Side-chain swaps in a minibinder for a NadR/Ttd14 AAA domain

A tryptophan stands out in the binding site of the target, a bacterial NadR/Ttd14 AAA domain-containing protein, and a 64-residue minibinder rests against it. All structures and binding outcomes here are computed predictions, and none comes from an experiment.

Target sequence: MRRQIVTGAPGAGKTTVLRLLAAAGHTVVPEAATDLIEAAQADGDDTPWERTDFTERVAALQRDRQTEAAALPGPVQWFDRSPVCTLALARYTGAPVGPVLAAELDRIQGLYEPRVLLFDLLGSITATPVRRIGLDEARRVEHVHVEAYTEHGYTVVRVPAAAPAHRARRTLDLAATP

Starting binder: MKLTKEEIEELEEELFSEDAARGYVVKVKKLKELKKNNGGKEAELIDEIIEKLYEIIYELWTNS

Folding the sequences together gives this model.
């Protein structure tokens, strides 16, 4: 079983590519924080990231999803972000870090492929009333991701900006090359 | 600490400057403490800044 981490800053178009991979029948493990936030908001907690245990809950869901994925088909499983990303975003936002995340960072050593695929920014991000993050912040978040993965022993391999179908093909080709 | 409208506007400008430290969750906590000592329009202005920070935090975590 090969476990491939995919990451990217807001606005990189990662979600669109992963949806194409899933539609083509590949095993994709969805991003944990998004689902946790959406579930909390549907239950009346609009700002779950303010809970002192928020990053612990994200790490726990990442652990549970990875362990449950052992029953899913391979040969490659695609993970939308990882506990390394959870640490990077906790540090960037100033959220607390705790023992569940620390244990998960330990547990995953040697579990995922040593190369992490980072989707390059698409070069056109404009701040709008709906989107607060502009290109400069997106580049800073990208840098924080690269630093966190490098610190944890990964090699970051970039997926260049392109149309979603081309990126999906490139993503599959990169994972087929050991 | 009690703040004037002008001081709140300067605080917002500093919080969102290109050189500002990011720590958005910490910034929200500090703004909530400041709000306790301010009322009326000043408290509403602080709430508006908090909402902008919430939108950024949401985007960061949801990768939207």

The binder's third helix packs against that tryptophan, target Trp49, and against the target's Arg131–Ile133 loop. Binder residues 23–25 form backbone hydrogen bonds with target Tyr92 and Thr93. Every swap is made in the best binder so far, called the parent.

1. With tryptophan in place of Arg22, the binder is predicted to bind far worse. The loop arginine lies against target Tyr92, near the like charge of target Arg140. The mutant cannot be placed reliably, perhaps because the loop has no room for a bulky ring, and it is dropped.

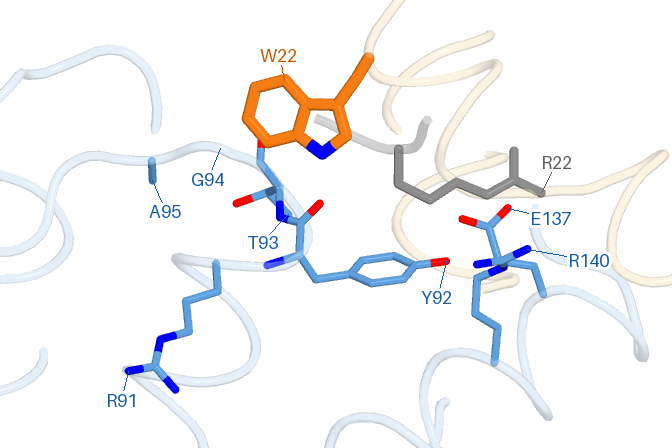
Tryptophan (orange) in place of Arg22 (gray), overlaid on the parent's pose, with target Tyr92, Glu137 and Arg140 in blue. Dashes in these pictures mark polar contacts in a single prediction; only those that persist from model to model count as bonds in the text.

2. Predicted affinity with tryptophan in place of Val25 and alanine in place of Ile56: about unchanged. In helix 2, the tryptophan adds contacts with target Trp49, Thr52, Ala95 and Pro96, while in helix 3 the alanine loses target Ile133. Gain and loss may cancel. The parent stays.

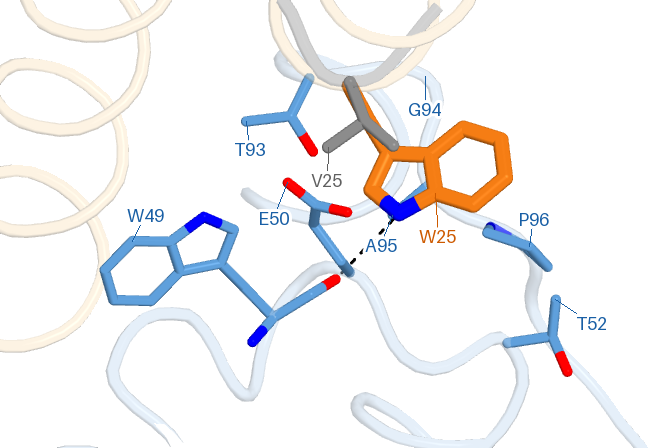
Tryptophan in place of Val25, with target Trp49, Thr93 and Pro96.

3. The mutant with methionine in place of Gly23 sinks far below the parent in predicted affinity. The loop glycine bonds backbone to backbone with target Tyr92, but the mutant has no dependable pose to compare. Glycine stays.

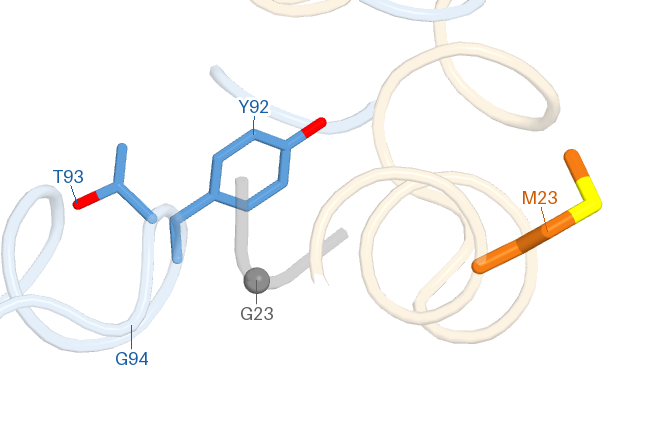
Methionine in place of Gly23, overlaid on the parent's pose beside target Tyr92, Thr93 and Gly94.

4. With tyrosine in place of Gly23, the binder is again expected to bind far worse. Its placement is uncertain too, so the fate of the bond to target Tyr92 is unknown. The swap is discarded.

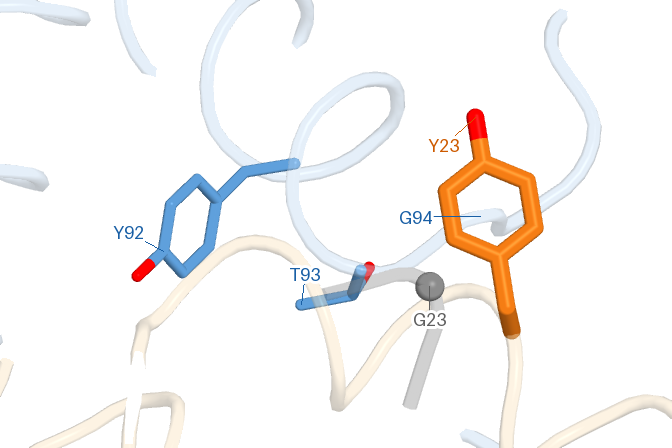
Tyrosine in place of Gly23, overlaid on the parent's pose beside target Tyr92, Thr93 and Gly94.

5. Predicted affinity with tyrosine in place of Glu18 and glutamate in place of Lys52: greatly reduced. In the parent, the loop glutamate sits near target Asp136, and the helix 3 lysine grazes target Arg132. No credible complex emerges, and neither swap can be blamed alone. Both are dropped.

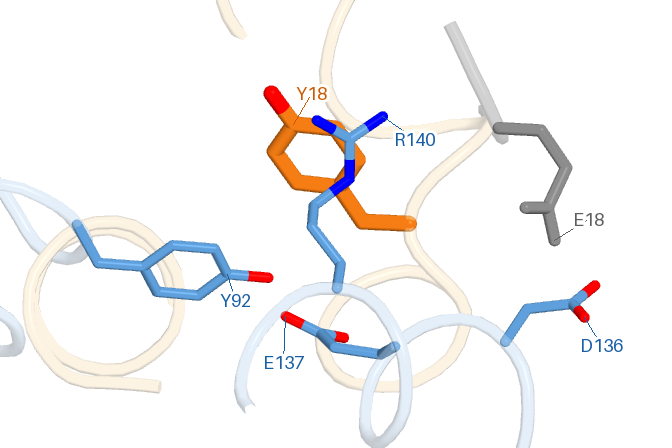
Tyrosine in place of Glu18, overlaid on the parent's pose near target Asp136 and Arg140.

6. The mutant with aspartate in place of Asn63 rises above the parent in predicted affinity. This tail residue shifts its packing from target Arg81 to Pro10, and the backbone of binder Glu18 gains a hydrogen bond to target Arg140. An acid may suit the basic residues around the tail. This becomes the parent.

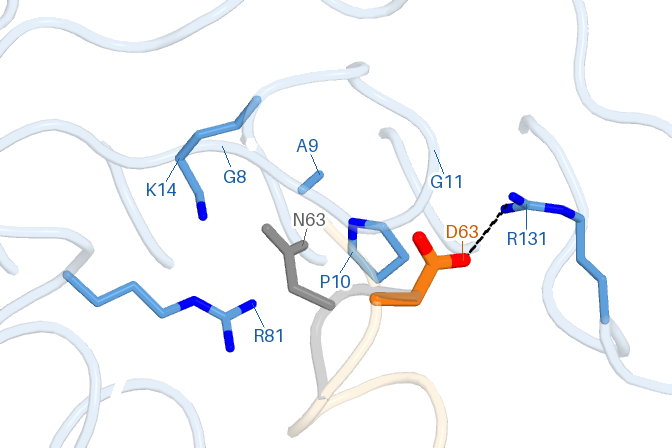
Aspartate in place of Asn63, with target Pro10, Lys14, Arg81 and Arg131.

7. With glutamine in place of Gly23 and arginine in place of Tyr54, the binder is predicted to bind better. Glutamine keeps the bond to target Tyr92 and adds one to the backbone of target Arg91. In helix 3, arginine preserves packing against target Thr47 and Trp49 and turns a hydrogen bond with target Glu50 into a salt bridge. Either could be responsible, and both carry forward.

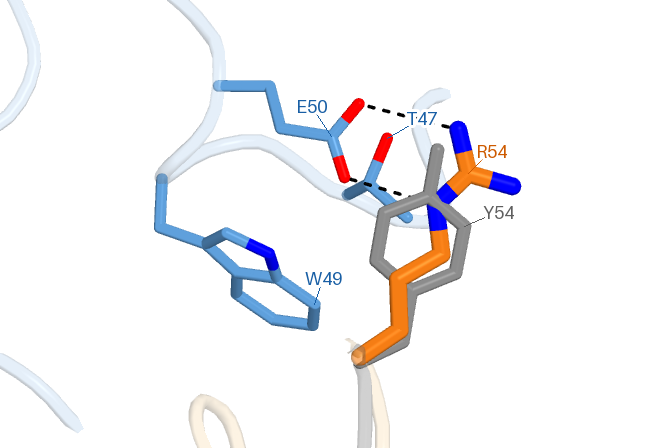
Arginine in place of Tyr54, with target Thr47, Trp49 and Glu50.

8. Computed affinity with histidine in place of Gln23: essentially unchanged. Histidine trades the bond to target Arg91 for contact with target Gly94, and binder Val25 loses touch with target Ala95. The backbone bond to target Tyr92 persists and may matter more. Glutamine stays.

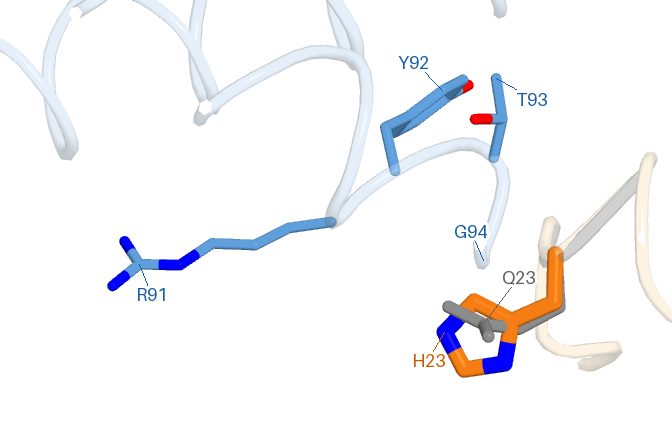
Histidine in place of Gln23, with target Arg91, Tyr92 and Gly94.

9. The mutant with glycine in place of Arg22 surpasses the parent in predicted affinity. It gives up packing against target Tyr92 and a salt bridge to target Glu137, but also removes a positive charge near target Arg140. Binder Ala21 now meets that arginine as binder Glu18 loses its backbone bond to it, and binder Gln23 and Tyr24 gain contacts with target Tyr92. A smaller residue may let the loop settle closer. This becomes the parent.

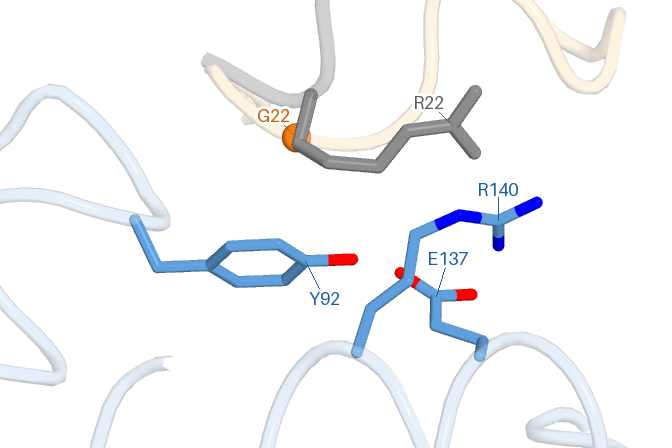
Glycine in place of Arg22, with target Tyr92, Glu137 and Arg140.

10. With threonine in place of Tyr24 and asparagine in place of Thr62, the binder is expected to bind far worse. The helix 2 tyrosine engages target Tyr92, Thr93 and Glu137, and the original helix 3 threonine touches target Thr34. The mutant finds no trustworthy pose. Losing the ring is a plausible but unisolated cause, and neither swap is kept.

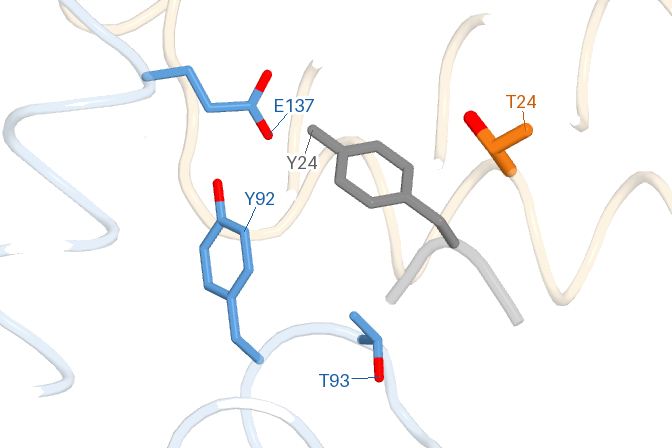
Threonine in place of Tyr24, overlaid on the parent's pose beside target Tyr92, Thr93 and Glu137.

11. Predicted affinity with glutamine in place of Arg54: about the same. Packing against target Thr47 and Trp49 survives, and hydrogen bonds to target Trp49 and Glu50 replace the salt bridge, so the charge seems dispensable. Arginine stays.

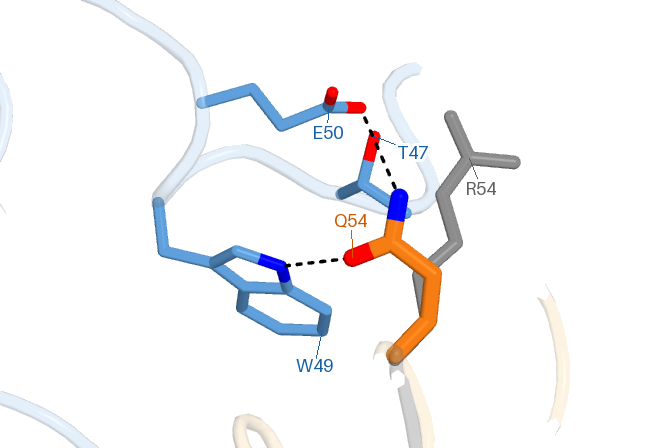
Glutamine in place of Arg54, with target Thr47, Trp49 and Glu50.

12. The mutant with aspartate in place of Glu18 stays level with the parent in modelled affinity. The shorter acid still pairs with target Arg140 and still lies near the like charge of target Asp136, apparently preserving the balance. Glutamate stays.

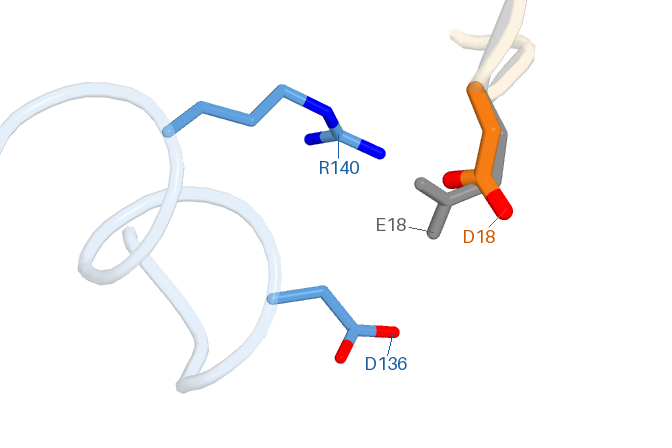
Aspartate in place of Glu18, with target Asp136 and Arg140.

13. With isoleucine in place of Glu59, the binder is predicted to bind about equally well. This helix 3 position loses its hydrogen bonds to the backbone of target Arg132 and Ile133, but still touches both and reaches target Pro10. Nonpolar contact may offset the lost bonds and some lost packing elsewhere. The parent stays.

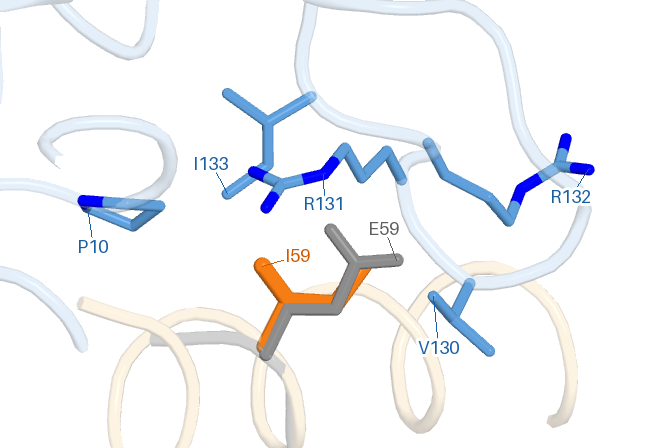
Isoleucine in place of Glu59, with target Pro10, Arg132 and Ile133.

14. Expected affinity with leucine in place of Val25 and asparagine in place of Asp63: about unchanged. Leucine reaches target Trp49, Glu50 and Ala95. Asparagine bonds to target Gly8 and Arg81, giving up target Pro10 and the aspartate's salt bridge to target Arg131, while binder Ser64 loses backbone bonds to target Gly13 and Lys14. The swaps may offset each other, and neither is kept.

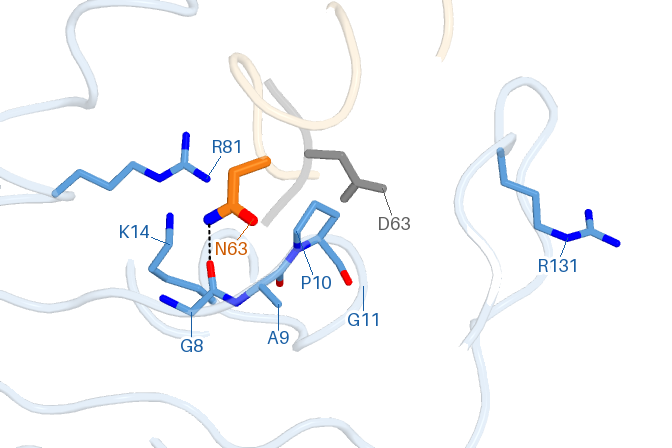
Asparagine in place of Asp63, with target Gly8, Pro10, Arg81 and Arg131.

15. The mutant with glutamate in place of Ala21 and methionine in place of Tyr24 falls below the parent in predicted affinity. Loop position 21 loses contact with target Arg140. Methionine holds on to target Tyr92 and Thr93 but lacks the hydroxyl to bond with target Glu137. Either loss could matter, and both swaps are dropped.

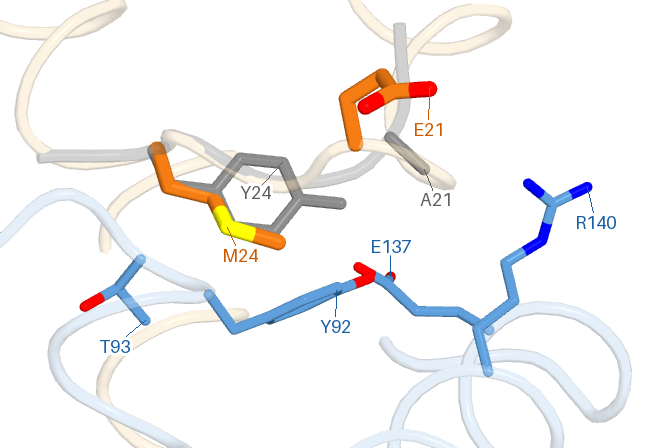
Methionine in place of Tyr24 and glutamate in place of Ala21, with target Tyr92, Glu137 and Arg140.

16. With lysine in place of Gln23, the binder is expected to bind about as well. Lysine also bonds to the backbone of target Arg91 and retains the main-chain pairing with target Tyr92, which may be enough. Glutamine stays.

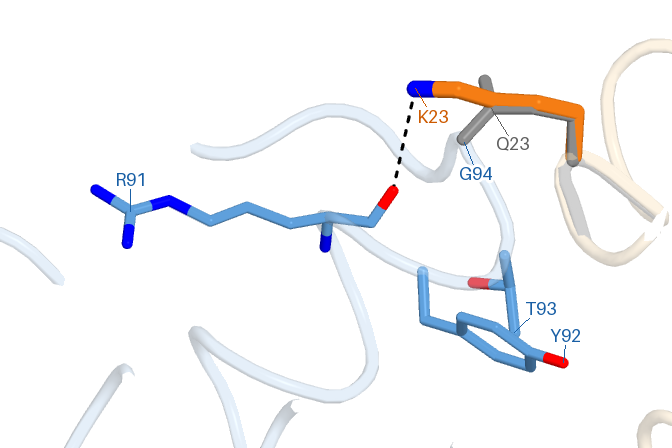
Lysine in place of Gln23, with target Arg91 and Tyr92.

17. Predicted affinity with glutamine in place of Glu59: essentially unchanged. The amide bonds to the target backbone at Val130 and Arg132, where the acid uses Arg132 and Ile133, suggesting that no charge is needed here. The parent stays.

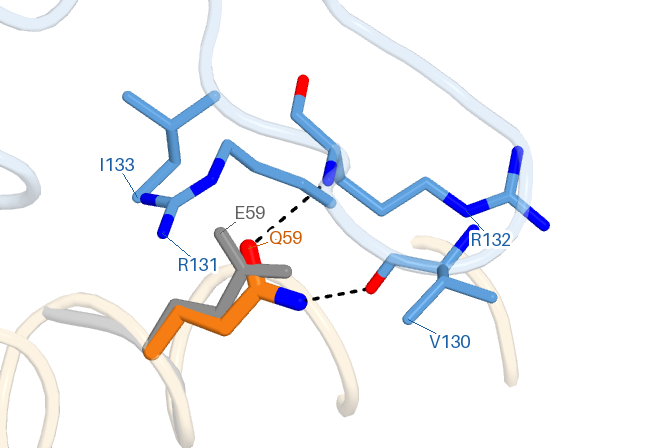
Glutamine in place of Glu59, with target Val130, Arg132 and Ile133.

The best design is mutant 9, which carries Gly22, Gln23, Arg54 and Asp63 and is predicted to bind far better than the starting binder.

Final binder: MKLTKEEIEELEEELFSEDAAGQYVVKVKKLKELKKNNGGKEAELIDEIIEKLREIIYELWTDS

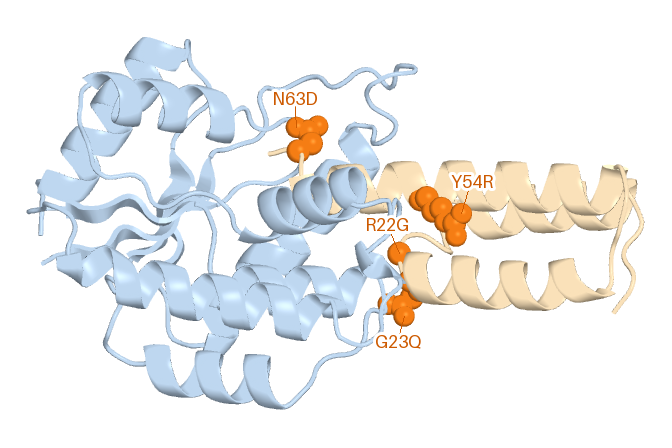
The final complex, with the target pale blue, the binder pale orange and side chains that differ from the start as orange spheres.

The predictions favor a binder anchored by helix 3. Binder Trp61 sits among target Ala33, Ile37, Phe54 and Leu89, binder Leu60 meets target Tyr92, Ile133 and Val141, and binder Ile57 and Tyr58 cover target Trp49. These hydrophobic residues are never swapped, so their importance is inferred from contacts. Binder position 54 accepts arginine or glutamine facing target Glu50, and position 59 accepts an acid, an amide or isoleucine. Aspartate is favored at 63, although asparagine does as well when paired with leucine at 25.

Along target Tyr92 and Thr93, the models favor backbone pairing, with glycine at binder position 22 and the binder's Ala21 and Tyr24 retained. Glutamine, histidine and lysine serve similarly at 23. The predictions argue against tryptophan at 22 and against methionine or tyrosine at 23, though these are tried only in the starting binder and contacts do not explain them. They also disfavor tyrosine at 18 combined with glutamate at 52, and both paired swaps that remove binder Tyr24.